User: This patch of the target mixes greasy and charged surface: leucine, isoleucine and proline sit among acids, with a lysine and an arginine close by. A binder has to cover the nonpolar part without leaving the charges unanswered. The target is KdsC, the 3-deoxy-D-manno-octulosonate 8-phosphate phosphatase from Selenomonadales, possibly one domain of it. The binder is a 73-residue minibinder.
Target sequence: MESWEKARQIKLLIFDVDGVLTNNQLIFSQDGEILKVFHSQDGLGINAAHKAGLRTAIITGRDSRMVRRRGEELRITDIYMGAMDKVTAYEELLQKHSLIPDETAYVGDDLNDLAVMARVGLACAVGNAVEEVKAAAHYVAIKQGGRGGVREIIEFILKNQGKWDQVVQEYRGTGPVLTRQ
Starting binder: MSKVSKKRFNFLDFLVKKTFKRFAEKGESSDYALDYMKSYLERNKGFFSKDEIELYKKLFKKYLKEYKEKYGR

Predicted starting complex, target first:
Amino acid sequence: MESWEKARQIKLLIFDVDGVLTNNQLIFSQDGEILKVFHSQDGLGINAAHKAGLRTAIITGRDSRMVRRRGEELRITDIYMGAMDKVTAYEELLQKHSLIPDETAYVGDDLNDLAVMARVGLACAVGNAVEEVKAAAHYVAIKQGGRGGVREIIEFILKNQGKWDQVVQEYRGTGPVLTRQ
Amino acid sequence: MSKVSKKRFNFLDFLVKKTFKRFAEKGESSDYALDYMKSYLERNKGFFSKDEIELYKKLFKKYLKEYKEKYGR
């Protein structure tokens, strides 16, 4: 089954954070990680996904109030932080949303994403992903994590579901007044 | 312990049952749903314990029989 065929069935899109929603840089002070840099086009893309009926979720190994704040701002359905076992979090999402694996997609960048990527219906990699992750992916984005890679993957899914043109027309008309990015 | 925990059993039971139900909703045969689950297990067998693989096989038989009786296909 081709990646575009797999995209048609997706009801839940799951992201890692570091290297996916952000770039791979960790910005530390003596007090710990102090900043994460998100991309505004990813934010609008996530809002567009939700309007089109595509749910989103975060699974990240790091526990971060910055991630919780960003996820809440974008109204991401589920946020799993501190997840040393990403497969357990993934399986909980399947049960919670009554989904089968073919209805889920996952976006990864590094080796700790491989186990979830092997399970989902559409495995995606951002452009900065390590070679093993790109090799395991059904779709490899041109754009990098924290630089529109997630937006590209959302567009790929929604276009193949026939839902992207409706999103564009909504913005051509009046545009949503309260879209968060 | 070699046995599958209750939480783990509940997830595996959910996954197999939901798969047969979803394919029945799409008008697919129960044998098609079984083939999907066998492919999923084979693709992912390195991530499952021997006890989990054995449980999957028992659940496949259970839900194949149940859905063939319910839908006649």
How does the starting binder meet that surface?

Expert: Mostly with two helices. On helix 1, F11 and F14 lie against target residues L94 and Q95, L15 meets P101, and R8 and R22 form salt bridges with E91 and E103. On helix 2, Y36 hydrogen-bonds to D102. In the loop that follows, F47 rests on A118 and R119. Every structure and every verdict here is a computer prediction, and no experiment stands behind any of them.

User: Take I53K+L55A first, on helix 3. What do those residues touch?

Expert: Neither I53 nor L55 has a steady contact with the target. The pair brings a predicted gain, so both changes carry forward into the running best. K53 and A55 don't touch the target either. Elsewhere, R43 gains a salt bridge with D102, while K7 loses its salt bridge with E92 and Y40 its contact with P101. Those shifts don't clearly explain the gain, and the two changes aren't separated.

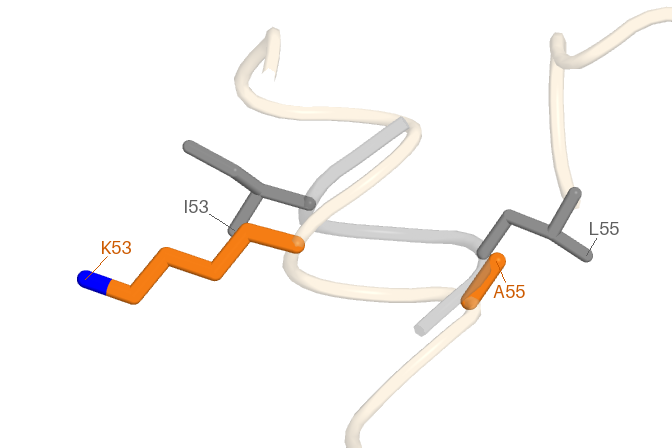
Close-up of I53K and L55A, with old side chains in gray and new ones in orange; target residues are blue in these views, but none is close enough to be drawn here. The close-ups each come from a single predicted structure, whose polar contacts are dashed; the text follows the consensus of the predictions, so the two can differ.

User: Next, L15A+Y36F. One shortens a helix 1 side chain, the other removes a hydroxyl on helix 2.

Expert: L15 sits against P101, and Y36 both contacts D102 and hydrogen-bonds to it. Predicted binding is much weaker, and the running best stays. The model doesn't place this variant reliably, so its new contacts can't be read. A likely reason is that alanine offers less nonpolar surface and phenylalanine can't make the hydrogen bond, but the two effects can't be told apart.

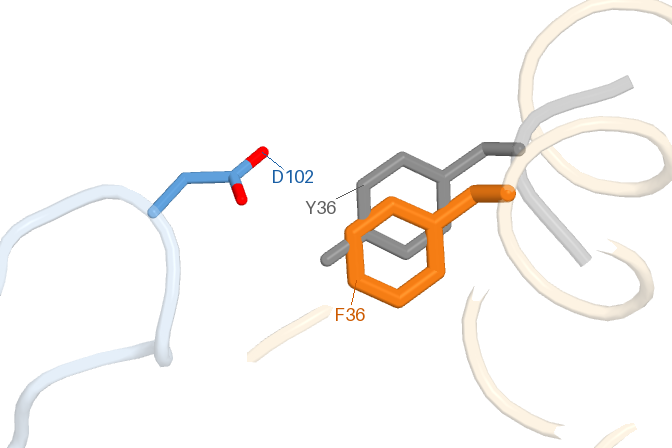
Close-up of Y36F beside target residue D102.

User: What about R8K+F11Q, both on helix 1?

Expert: R8 holds a salt bridge with E91, and F11 covers E91 and Q95. The design scores far below the running best, which is kept. Again there is no dependable placement to read contacts from. R8K keeps the positive charge, so the likelier problem is F11Q, which swaps an aromatic ring for a polar chain. That remains an inference, since the changes come together.

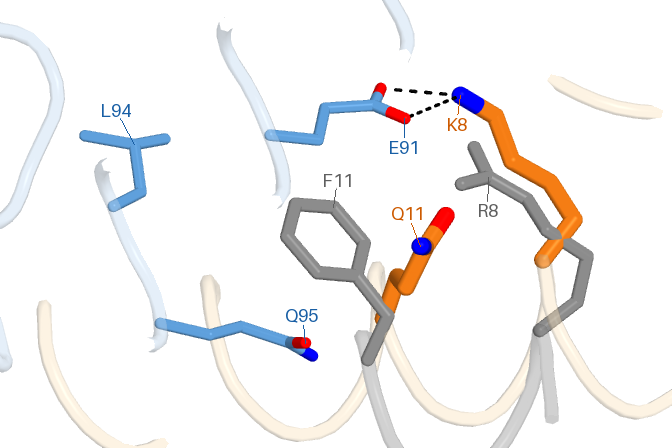
Close-up of R8K and F11Q near target residues E91, L94 and Q95.

User: And F11V+K26I+R43Y?

Expert: F11 covers E91 and Q95, K26 hydrogen-bonds to Q9 from helix 1, and R43 pairs with D102 from helix 2. Predicted affinity decreases sharply, so none of the three is kept. The predicted pose is too uncertain to show what the new residues do. Two positive charges disappear and an aromatic ring shrinks to valine, any of which could hurt next to acids and a greasy patch.

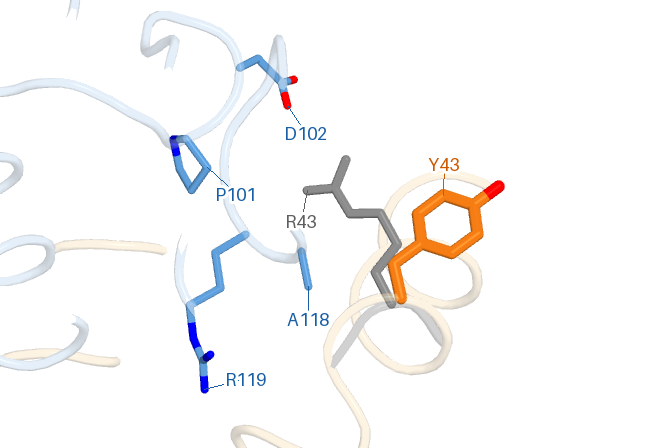
Close-up of R43Y laid onto the earlier design's pose, near target residues P101, D102, A118 and R119.

User: Now K18Q+D35S+N44M, one change on helix 1 and two on helix 2.

Expert: K18 lies on S98 and I100, D35 has no steady contact, and N44 only grazes R119. This set scores above the running best and replaces it, so Q18, S35 and M44 carry forward. Q18 keeps S98 but not I100, S35 still touches nothing, and M44 now rests on R119. The longer, nonpolar methionine probably helps cover that side, though no variant isolates it.

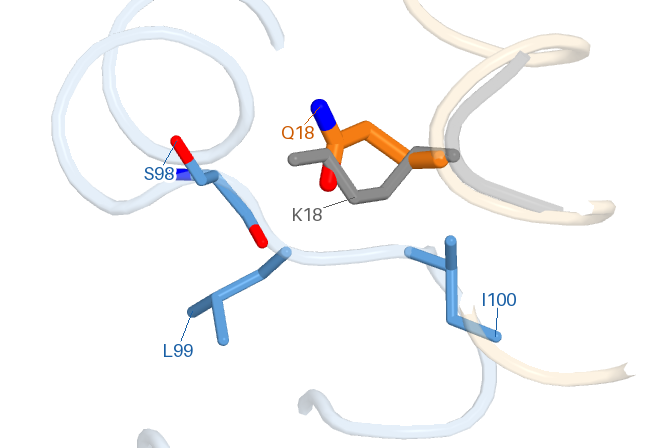
Close-up of K18Q near target residues S98, L99 and I100.

User: Then R8Q+Q18I+R22L, all on helix 1. What is at stake?

Expert: R8 pairs with E91 and Q18 touches S98. R22 does the most: it forms a salt bridge with E103, hydrogen-bonds to the backbone of S98 and lies on I100, despite having the target's K11 close by. Predicted binding is greatly reduced, and the running best stands. Q8 only skims E91, I18 keeps S98, and L22 keeps I100 alone. Y36 also loses its hydrogen bond to D102. Leucine can't replace the charge of R22, which is a probable part of the loss.

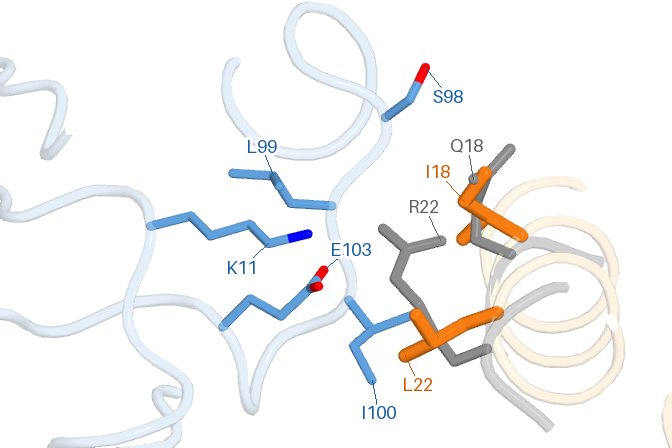
Close-up of Q18I and R22L near target residues K11, S98, L99, I100 and E103.

User: How does L15Y+K26R fare?

Expert: L15 sits on P101, and in the running best K26 has only a marginal contact with Q9. There is a large predicted loss, and both changes are dropped. Yet the contacts look richer: Y15 reaches I100 and P101, R26 hydrogen-bonds to Q9 and pairs with E103, and F47 gains A115. Only Q18's contact with S98 goes. The contact list doesn't explain the result; tyrosine may simply be too bulky at position 15.

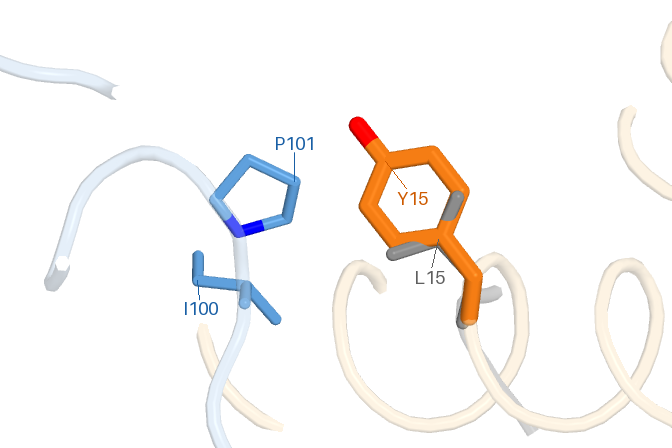
Close-up of L15Y near target residues I100 and P101.

User: F14L+R22L+M44L puts leucine at three positions. What does that replace?

Expert: F14 covers L94, Q95 and S98, R22 makes the contacts already described, and M44 rests on R119. The design falls far below the running best, which doesn't change. L14 keeps only Q95, L22 keeps only I100, and L44 still meets R119. L15, Y40 and F47 pick up I100, P101 and A115, evidently without making up the difference. The loss of aromatic surface at 14 and of charge at 22 are both plausible causes.

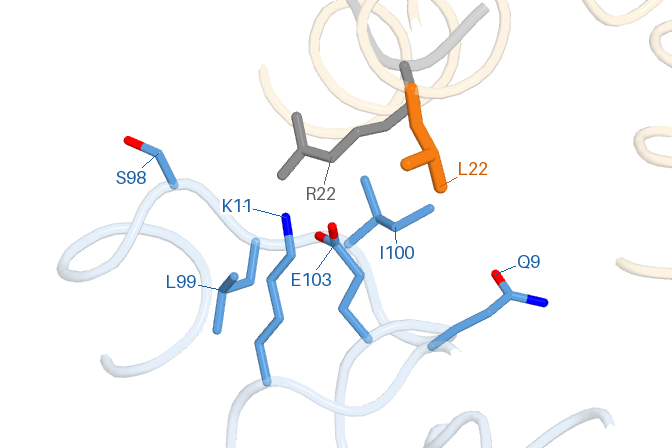
Close-up of R22L near target residues Q9, K11, S98, L99, I100 and E103.

User: Y36F+F47Y takes a hydroxyl from one ring and adds one to another.

Expert: Y36 hydrogen-bonds to D102, and F47 lies on A118 and R119. Predicted binding is far weaker, so the running best remains. The variant has no trustworthy pose, and its contacts stay unknown. Y36F gives up a hydrogen bond to an acid, and F47Y puts a polar group on a ring that rests partly on alanine; either may matter.

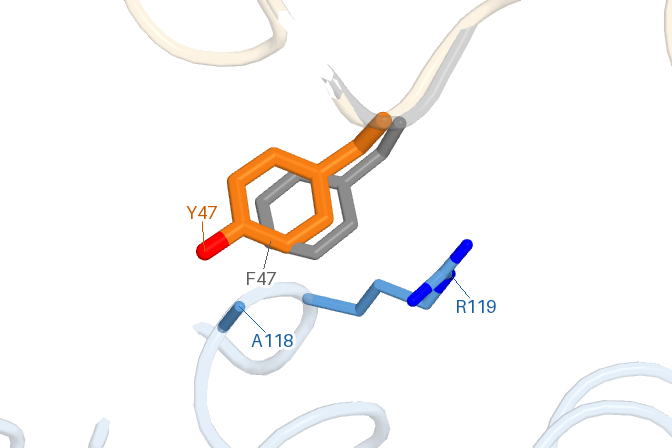
Close-up of F47Y laid onto the earlier design's pose, near target residues A118 and R119.

User: Consider L15Y+Y36N+Y40Q.

Expert: L15 meets P101, Y36 hydrogen-bonds to D102, and Y40, also on helix 2, comes just within reach of P101. Predicted affinity drops by a wide margin, and nothing is carried forward. Y15 touches I100 and P101, but N36 and Q40 make no steady contact, and M44 comes away from R119. Asparagine is shorter than tyrosine and has no ring, so losing the D102 contact is a reasonable partial explanation.

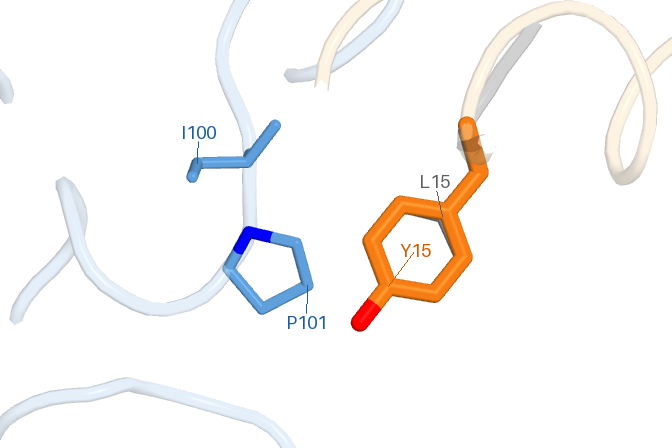
Close-up of L15Y near target residues I100 and P101.

User: And F14T+R22I+K26S on helix 1?

Expert: F14 covers L94, Q95 and S98, R22 bridges to E103 and S98, and K26 is only near Q9. This is another large predicted loss, and the running best holds. T14 has a slight contact with Q95, I22 keeps I100 only, and S26 touches nothing steadily, though L15 gains I100. Small threonine can't cover what phenylalanine covers, and isoleucine can't pair with E103, so both changes are suspects.

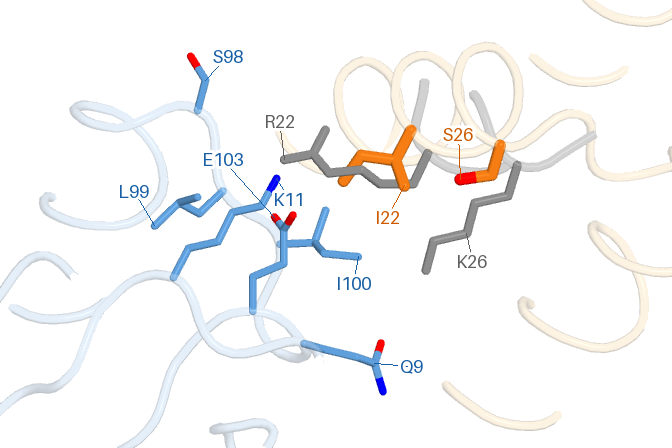
Close-up of R22I and K26S near target residues Q9, K11, S98, L99, I100 and E103.

User: R8H+F11T returns to the start of helix 1. What do the old residues hold?

Expert: R8 pairs with E91, while F11 covers E91, L94 and Q95. The design scores well below the running best, and both changes are set aside. H8 has only a faint contact with E91. T11 still touches E91 and hydrogen-bonds to Q95, but L94 is lost. F14 and Q18 leave S98, and F47 trades R119 for A115. The small, partly polar threonine probably covers the nonpolar surface poorly.

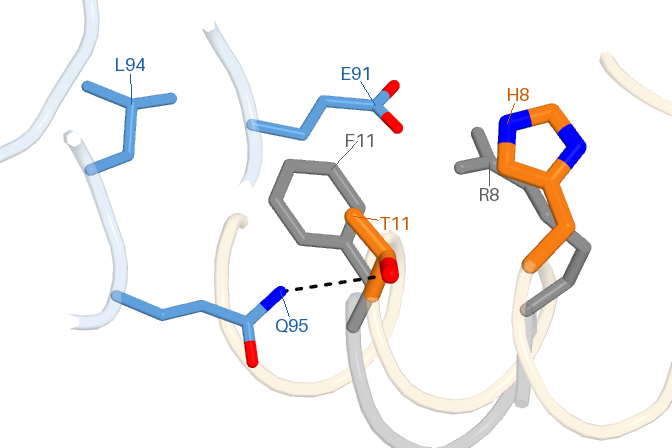
Close-up of R8H and F11T near target residues E91, L94 and Q95.

User: Would Q18L+M44Y cover more surface?

Expert: Q18 touches S98 and M44 lies on R119. The predicted outcome is a loss, plain but not among the largest, and the running best stays. Coverage does grow: L18 reaches S98, L99 and I100, and Y44 keeps R119 while hydrogen-bonding to its backbone. The contacts don't account for the lower score.

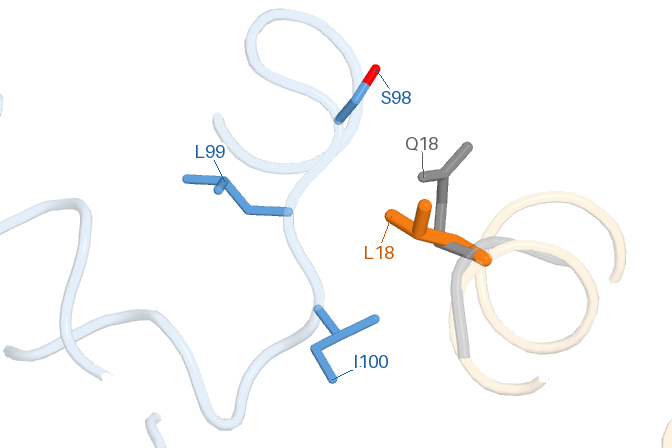
Close-up of Q18L near target residues S98, L99 and I100.

User: R22K+M44F keeps the charge at 22 and puts a ring at 44.

Expert: R22 pairs with E103, hydrogen-bonds to the backbone of S98 and lies on I100; M44 rests on R119. Predicted binding is clearly reduced, so neither change is kept. K22 holds on to E103 and I100, still near K11, but the hydrogen bond to S98 is gone. F44 stays on R119. The lost hydrogen bond may explain part of the drop, with M44F as a possible contributor.

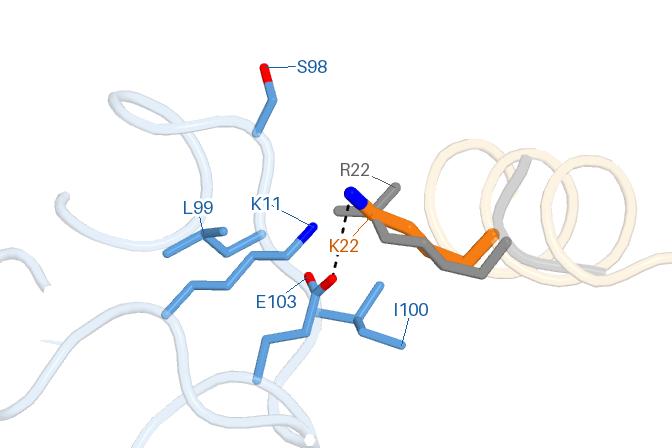
Close-up of R22K near target residues K11, S98, L99, I100 and E103.

User: Next is Y40R+M44I+F47A.

Expert: Y40 is at the edge of contact with P101, M44 lies on R119, and F47 covers A118 and R119. The design scores far below the running best, which is retained. No reliable pose comes out, so the new contacts are unknown. F47A removes a whole ring, a likely cost, but the other two changes can't be excluded.

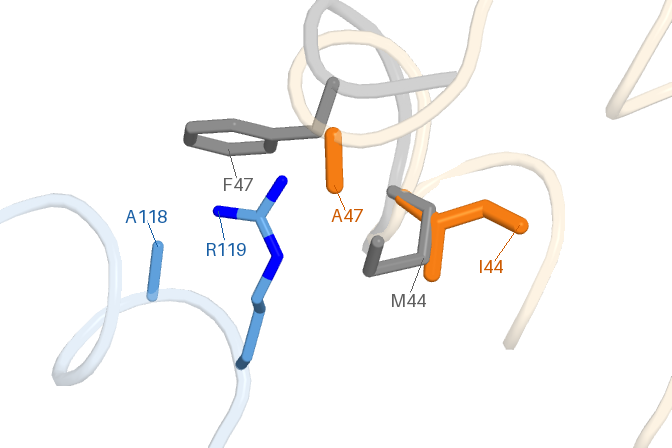
Close-up of M44I and F47A laid onto the earlier design's pose, near target residues A118 and R119.

User: What about R8N+L15I+Q18G?

Expert: R8 pairs with E91, L15 meets P101 and Q18 touches S98. Predicted binding is essentially unchanged, and the running best is kept. N8 makes no steady contact, I15 still meets P101, G18 just reaches I100, and R22 loses part of its contact with E103. Isoleucine is about as large and greasy as leucine, which fits. The salt bridge from R8 seems dispensable here, unless another change offsets its loss.

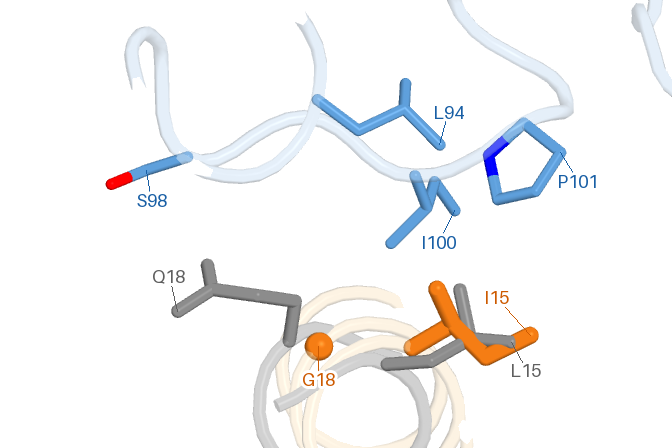
Close-up of L15I and Q18G near target residues L94, S98, I100 and P101.

User: And S35D+M44D, which puts two acids on helix 2?

Expert: S35 has no steady contact, and M44 rests on R119. There is a plain predicted loss, and the running best doesn't move. D35, the residue found in the starting binder, again touches nothing. D44 has no steady contact, even with a positive charge nearby, although the backbone of F47 gains a hydrogen bond to R119. Losing methionine's nonpolar contact is the likelier cause, but S35D isn't ruled out.

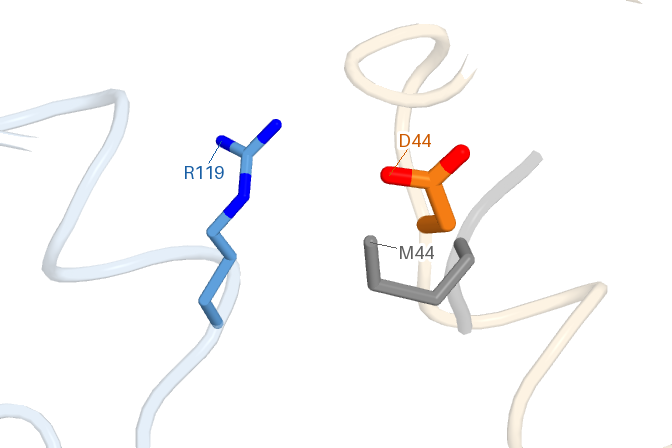
Close-up of M44D near target residue R119.

User: Which design is best overall, then?

Expert: The one with I53K+L55A and K18Q+D35S+N44M. Its predicted binding is far stronger than that of the starting binder, and the model is confident of its interface.
Best design: MSKVSKKRFNFLDFLVKQTFKRFAEKGESSDYALSYMKSYLERMKGFFSKDEKEAYKKLFKKYLKEYKEKYGR

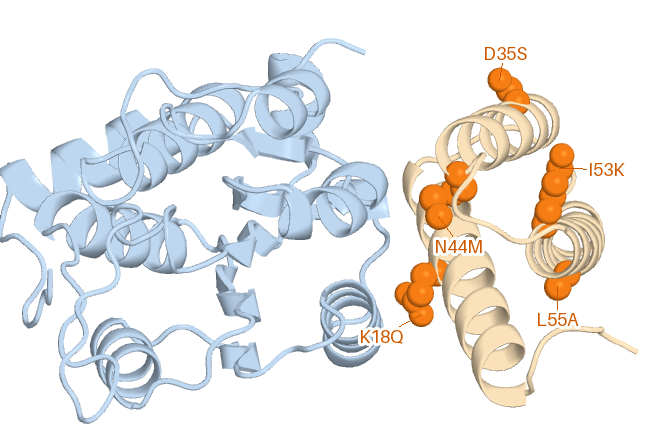
The whole final complex, with the target in pale blue, the binder in pale orange and the side chains that differ from the start as orange spheres.

User: What does this target want from a binder?

Expert: The predictions favor large aromatic rings at 11 and 14, over E91, L94, Q95 and S98; every smaller replacement tried there comes with a large loss. Position 15 favors a mid-sized greasy side chain against P101: isoleucine is tolerated, while the sets with alanine or tyrosine do badly. Position 22 favors arginine, which answers E103 and S98 together. Lysine accompanies a smaller loss than leucine or isoleucine does.

On helix 2, position 36 favors tyrosine, whose hydrogen bond to D102 is missing or unreadable in every replacement. R43 also pairs with D102, but it is tested only once, in company. Position 44 favors methionine over R119, and 47 favors phenylalanine on A118 and R119. Positions 8 and 18 look more forgiving, since asparagine and glycine there do no net harm together with L15I.

What to avoid is shrinking the rings, trading R22 for a greasy residue, or removing the hydroxyl of Y36. Extra contacts are no guarantee either, as L15Y+K26R and Q18L+M44Y show. Nearly all these changes are tested in groups, so each lesson is a lean in the predictions, not a proven single-residue effect.